Researcher: The target is the CTP:molybdopterin cytidylyltransferase MocA from Desulfobotulus: MRKNARPHPKKDCAVLILAAGKSSRMGQDKAGLPFGKHTVVEHLIALYKKAGLHAITVISGDNTPALEALDLDARILPNPAAEKGMFSSVQRGFEALSPETQAFFVHPVDIPLVSCPTLLALMHAMETHPHKKAFIPVFQGEGGHPPLLRAELIPGLLAFSGKGGLRKFLETSDVLEIPCPDAGILKDMDTPEAYRRLCPVQRLSDSPCPPSGRSAHPSPIP

The starting nanobody, numbered sequentially along its chain, is: QVQLVESGGGSVQPGGSLRLSCVVSGYTDSIILLGWFRQVPGKGLEWVSGIMARFGRTYYADSVKGRFTISQDNAKNTVYLQMNSLKPEDTAMYYCAAVARDDYGFRLITYWGKGTQVTVSS

Predicted starting complex, target first:
């Protein structure tokens, strides 16, 4: 009789949503764009909460006041060095992680269509491969977002100053690629045309996505 | 404006122990990570161990886990690396490192010590 069955491993997994960049091709803040009933950033927060993850930090830039106005169910952490590129936002995010964090997702805000099953598959792969340090979703042979990283990579990531950022750092790490049937891991919204293709179905005359009731009115910040 | 001075390196037989020390001075309030890297001649720099200043969480590379212990003494501004059960493959130049926020815009700068040699041989 197994009276002493071990409890299931706890998920000590955090989320870093990278929202500090401003695309010149979009001409405005991507995180605050309408996306269905909410903003893009609110959509991503809801995605991770559906996956059971609650330690969510949004790394912001010049859009910090606009994001704070959304009353997000997540921590907002400004990155004063946002112009240094996306990797500086990853490094900034480590300052928000609790000491109990064992792993974290890195999710660029412009990749809005990742599915919840993909996130669950990445976490399962981490549980079943204790010697792998980073887990990258792959669709039809192409690696996408978000990567899932073990917290033990943080010291190396903080000390890394090389060109190529997170991708370059991971070339020398124990990476496992996870085949997923999810094209959303590759779909970014770098242009207005891309954003319109990715936006959820809408019944509109004037706007790309309807705003939700009270929770999701983005304010563009110059 | 962070300065790092290592000591405690030397020669030891396999199975032996050494304790490295790194005295930290300057703007220590800006440090977010203190740690140790090592380099074998002709090879790349390898991360060994680190301690986060904010929460004191320690990190170890798989190759040293269980054998090495990082600790700090805030009263002395010193970080230590206790190295037990040393192996010939631990032979390297060991560098203390500090990742700190600079004064000008929250950029991260890595400061390096001069290094201390550890040699493990019969």
């Amino acid at each position: 009789m197994r009276k002493n069955a071990r409890p299931h491993p706890k998920k000590d997994c955090a989320v870093l949503i990278l929202a500090a960049g401003k695309s010149s091709r979009m001409g405005q803040d991507k995180a605050g764009l309408p996306f269905g009933k909410h903003t893009v950033v609110e959509h991503l927060i809801a995605l991770y909460k559906k996956a059971g993850l609650h330690a969510i930090t949004v790394i912001s830039g010049d859009n910090t006041p606009a994001l704070e106005a959304l009353d997000l169910d997540a921590r907002i952490l400004p990155n004063p060095a946002a112009e240094k590129g996306m990797f500086s936002s990853v490094q900034r995010g480590f300052e928000a992680l609790s000491p109990e964090t064992q792993a974290f997702f890195v999710h660029p805000v412009d990749i809005p269509l990742v599915s919840c099953p993909t996130l669950l598959a990445l976490m399962h792969a981490m549980e079943t491969h204790p010697h792998k340090k980073a887990f990258i979703p792959v669709f039809q042979g192409e690696g996408g977002h978000p990567p899932l990283l073990r917290a033990e990579l943080i010291p190396g990531l903080l000390a890394f100053s090389g060109k190529g950022g997170l991708r370059k750092f991971l070339e020398t790490s124990d990476v496992l690629e996870i085949p997923c049937p999810d094209a959303g891991i590759l779909k970014d919204m770098d242009t207005p045309e891309a954003y319109r293709r990715l936006c959820p179905v809408q019944r509109l005359s004037d706007s790309p996505c309807p705003p939700s009731g009270r929770s999701a009115h983005p304010s563009p910040i110059p | 404006q962070v300065q790092l001075v290592e000591s405690g390196g030397g020669s030891v037989q396999p199975g032996g122990s050494l304790r490295l020390s790194c005295v930290v001075s300057g703007y220590t309030d800006s440090i977010i990570l203190l740690g140790w890297f090592r380099q074998v001649p002709g090879k790349g720099l390898e991360w060994v161990s680190g301690i986060m200043a904010r929460f004191g969480r320690t990190y170890y590379a798989d190759s040293v886990k269980g054998r090495f212990t990082i600790s700090q003494d805030n009263a002395k501004n010193t970080v230590y690396l206790q190295m037990n059960s040393l192996k010939p493959e631990d032979t390297a130049m060991y560098y203390c490192a500090a990742v700190a926020r600079d004064d000008y815009g929250f950029r991260l700068i890595t400061y390096w010590g001069k290094g201390t040699q550890v040699t493990v041989s019969s």

Modeller: All structures and binding changes here are computed, and none is confirmed by measurement.

Researcher: How does R101E, in the binder's CDR3, change affinity for the target?

Modeller: It probably lowers it sharply, and no reliable complex is predicted. Arg101 forms a salt bridge with the target's Glu95, despite lying near the target's Arg92. Glutamate would turn that attraction into repulsion, which may explain the loss. The starting design remains the running best.

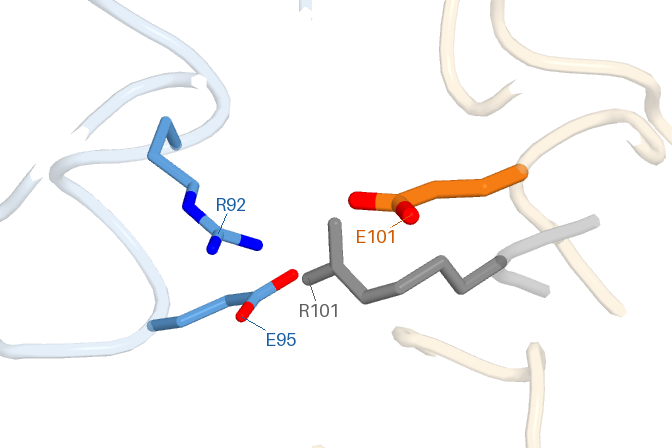
R101E beside target Arg92 and Glu95, with the old side chain gray, the new one orange and target residues blue. The close-ups each come from a single predicted structure, whose polar contacts are dashed; the description keeps to bonds found in a majority of the models.

Researcher: I'm thinking about I32V+V99Y, in CDR1 and CDR3. Worth it?

Modeller: Probably not; binding is predicted to fall steeply. Binder Ile32 and Val99 both rest against the target's Leu158, and Val99 also meets Ala159. The variant has no convincing placement. Tyrosine may crowd this hydrophobic patch, but the two substitutions cannot be separated.

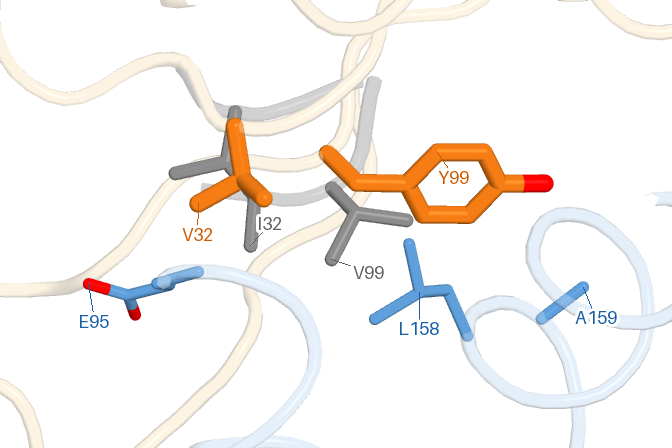
I32V+V99Y with target Glu95, Leu158 and Ala159.

Researcher: What happens to binding in the Y59N variant?

Modeller: It likely goes down a long way. Tyr59, in CDR2, lies across the target's helical residues Ala151, Glu152 and Pro155. With asparagine the model finds no dependable binding arrangement, perhaps because a small polar amide cannot replace the ring's broad surface.

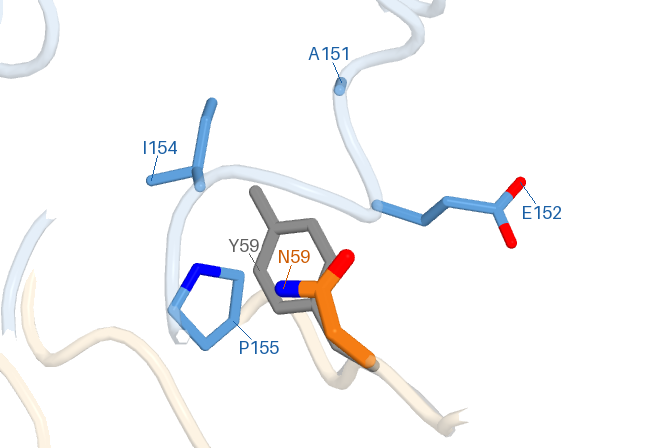
Y59N with target Ala151, Glu152, Ile154 and Pro155.

Researcher: Which direction does affinity move with F55T+R107E?

Modeller: Upward, in the prediction. In CDR3, Arg107 sits against the target's Lys84, positive beside positive, whereas Glu107 keeps the contact and forms a salt bridge. In CDR2, Phe55 leans on the target's Pro99, which threonine only grazes. The charge pairing is a plausible cause, though neither substitution is tested alone. Both enter the running best.

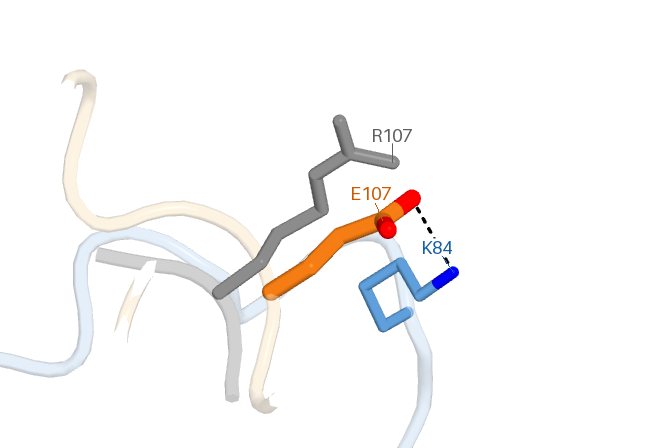
R107E with target Lys84.

Researcher: Is the V99I+G105T variant a stronger binder than the running best?

Modeller: Yes, it is predicted to be stronger, and both CDR3 substitutions carry forward. Ile99 covers target Leu158 and Ala159 as valine does. Gly105 skims the target's Pro80, while Thr105 skims Ala81, and binder Leu33 loses touch with Leu158. These contacts do not explain the gain.

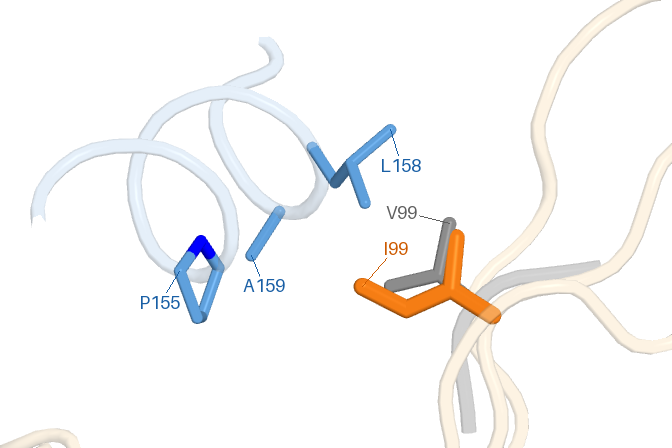
V99I with target Pro155, Leu158 and Ala159.

Researcher: How does going back with I99V change affinity?

Modeller: It probably leaves it unchanged. Either branched side chain reaches target Leu158 and Ala159, and binder Leu33 regains Leu158. This suggests the previous gain comes mainly from Thr105, possibly by stiffening the loop relative to glycine. The running best keeps Ile99.

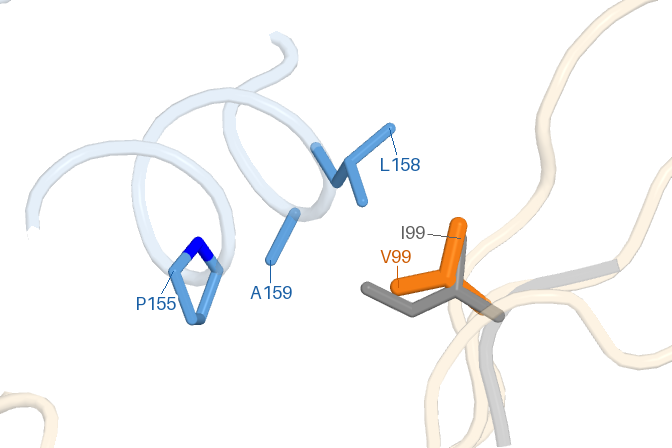
I99V with target Pro155, Leu158 and Ala159.

Researcher: Is T105M worth making?

Modeller: Probably not; binding is predicted to fall. Threonine's light contact with target Ala81 gives way to an equally light one between methionine and Lys84, while binder Tyr59 picks up Ile154. Neither side chain touches much, so threonine's advantage over both methionine and glycine may lie in loop shape. Thr105 stays.

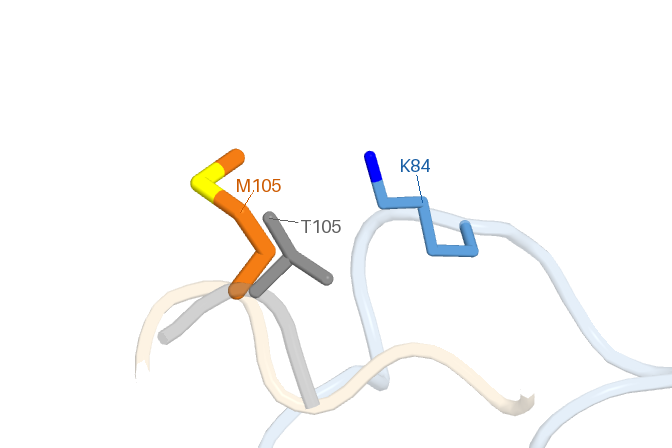
T105M with target Lys84.

Researcher: What happens to binding with I99F+T105M?

Modeller: It likely drops heavily. Phe99 still meets target Leu158 and Ala159, but Met105 has no lasting contact. Elsewhere in CDR3, Leu108 loses the target's Gln91 and Phe106 gains Arg92. The predicted loss exceeds that of T105M alone, so the bulky ring probably adds to it, perhaps by displacing the loop.

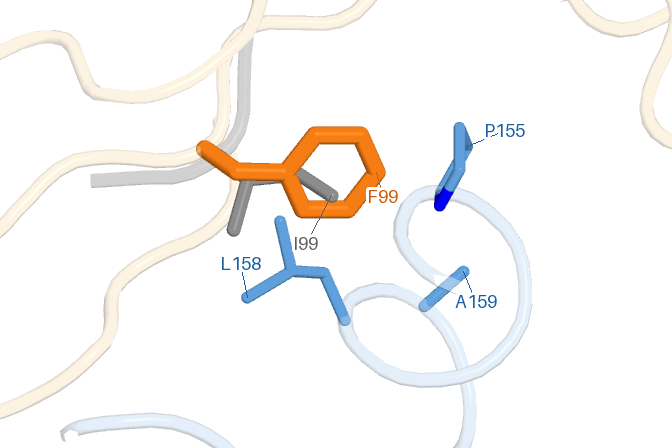
I99F with target Pro155, Leu158 and Ala159.

Researcher: Which way does affinity move with R54Y+R57S, both in CDR2?

Modeller: Essentially nowhere; it is predicted to stay put. Arg54 hydrogen-bonds to the target's backbone at Leu97, and Arg57 does so at Pro99 and Thr101. Tyr54 makes no persistent contact, and Ser57 keeps only the packing against Pro99. Those bonds may be worth little, or be offset as binder Leu33 gains Leu158 and Tyr59 shifts from Glu152 to Ile154. Neither substitution is kept.

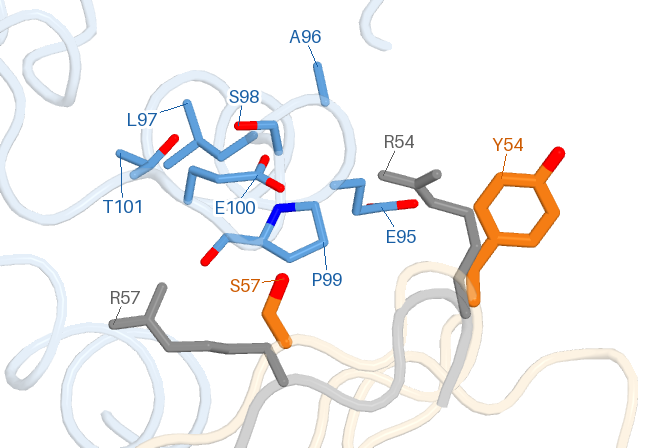
R54Y+R57S with the target stretch from Glu95 to Thr101.

Researcher: Is E107D+L108F a stronger binder than the running best?

Modeller: No, it is predicted to be much weaker. Asp107 preserves the salt bridge with target Lys84. Leu108 touches the target's Gln91, and Phe108 reaches Glu95 and Leu158 as well, so the contacts alone do not account for the loss. The shorter acid or the larger ring could strain CDR3.

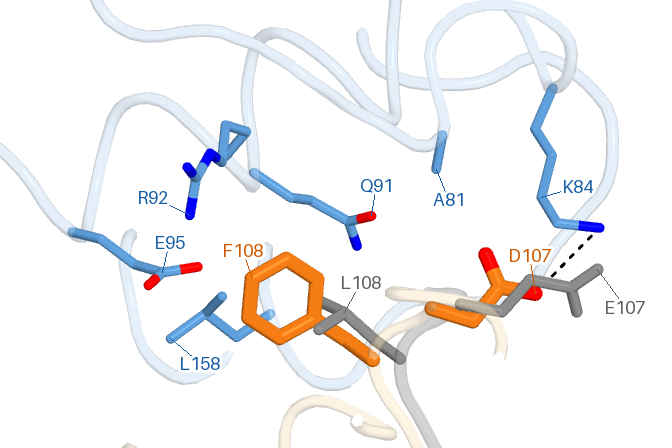
E107D+L108F with target Ala81, Lys84, Gln91, Arg92, Glu95 and Leu158.

Researcher: How does I99L+R101D change affinity?

Modeller: It probably lowers it greatly, with no trustworthy complex predicted. Aspartate puts a negative charge where Arg101 pairs with target Glu95, echoing R101E. Leucine also changes the branching of the side chain that covers Leu158 and Ala159, but its share is unknown.

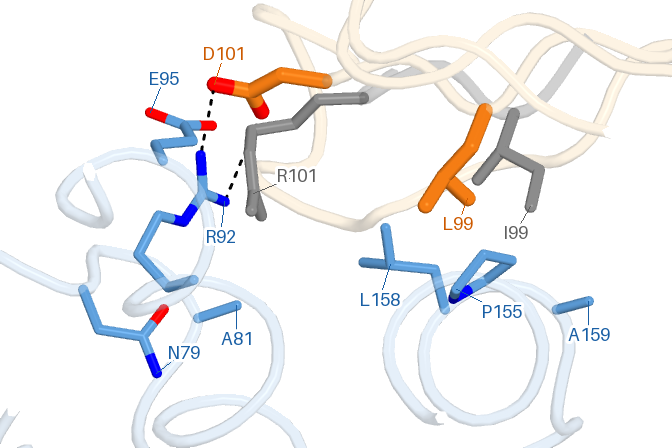
I99L+R101D with target residues including Arg92, Glu95, Leu158 and Ala159.

Researcher: I'm thinking about R57A. Worth it?

Modeller: Probably, yes. A gain in binding is predicted, and Ala57 joins the running best. Alanine gives up arginine's hydrogen bonds to the backbone of target Pro99 and Thr101 but still touches Pro99. Binder Leu33 gains Leu158, and Tyr59 trades Glu152 for Ile154. A small side chain may let the hydrophobic surfaces settle together. R54Y+R57S shows the same shifts without a gain, so alanine's nonpolar character or keeping Arg54 may also matter.

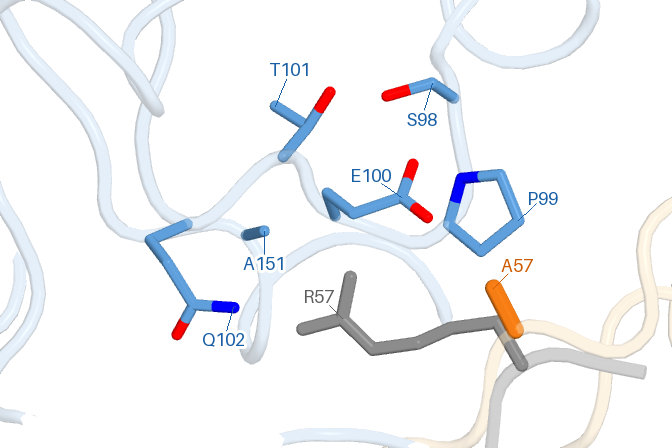
R57A with target Ser98 to Gln102 and Ala151.

Researcher: What happens to binding in the I32Y+R101K variant?

Modeller: It likely goes down substantially. Ile32 now rests on target Glu95; tyrosine adds contact with Leu158 and hydrogen bonds to the backbone of Gln91 and Glu95. Lys101 retains the Glu95 salt bridge, while binder Phe106 exchanges Ala81 for Arg92. The contacts offer no clear cause, and either tyrosine's bulk or the loss of arginine's geometry could be responsible.

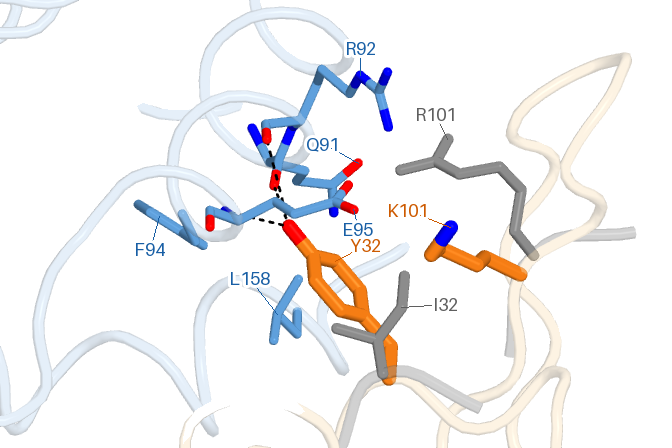
I32Y+R101K with target Gln91, Arg92, Phe94, Glu95 and Leu158.

Researcher: Which direction does affinity move with M52Y?

Modeller: Far downward, by the prediction. Met52, in CDR2, fits against the target's Leu158, and with tyrosine no credible placement emerges. Flexible methionine can probably adapt to a space that a rigid ring with a hydroxyl cannot.

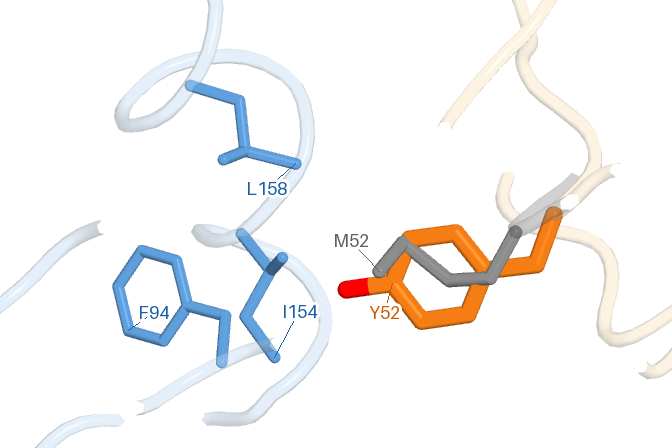
M52Y with target Phe94, Ile154 and Leu158.

Researcher: Which design is best overall?

Modeller: The one carrying F55T+R57A+V99I+G105T+R107E, predicted to bind far better than the start, with a confidently modelled interface: QVQLVESGGGSVQPGGSLRLSCVVSGYTDSIILLGWFRQVPGKGLEWVSGIMARTGATYYADSVKGRFTISQDNAKNTVYLQMNSLKPEDTAMYYCAAIARDDYTFELITYWGKGTQVTVSS

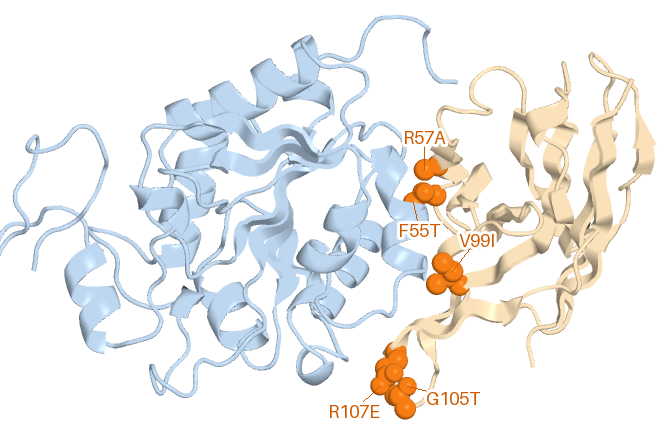
The final complex, with the target pale blue, the binder pale orange and side chains that differ from the start as orange spheres.

Researcher: What does this target want from a binder?

Modeller: The predictions favor close hydrophobic coverage of the target's helical surface from Ala151 to Ala159. On the binder, that means aromatic Tyr59, flexible Met52, and valine or isoleucine at 99, alongside Leu33, Leu108 and framework Trp47.

They also favor complementary charges, with binder Arg101 facing Glu95 and Glu107 facing Lys84. Framework Asp62 and Lys65 pair with target Lys133 and Glu152, though neither is varied. Alanine is preferred at 57, beside the target's Pro99, and threonine at 105.

They argue against an acid at 101, asparagine at 59 and methionine at 105. Every design that puts a new aromatic ring near Leu158, at 32, 52, 99 or 108, is predicted to bind much worse, although only M52Y is tested alone. Extra contacts there are no guarantee of a better fit.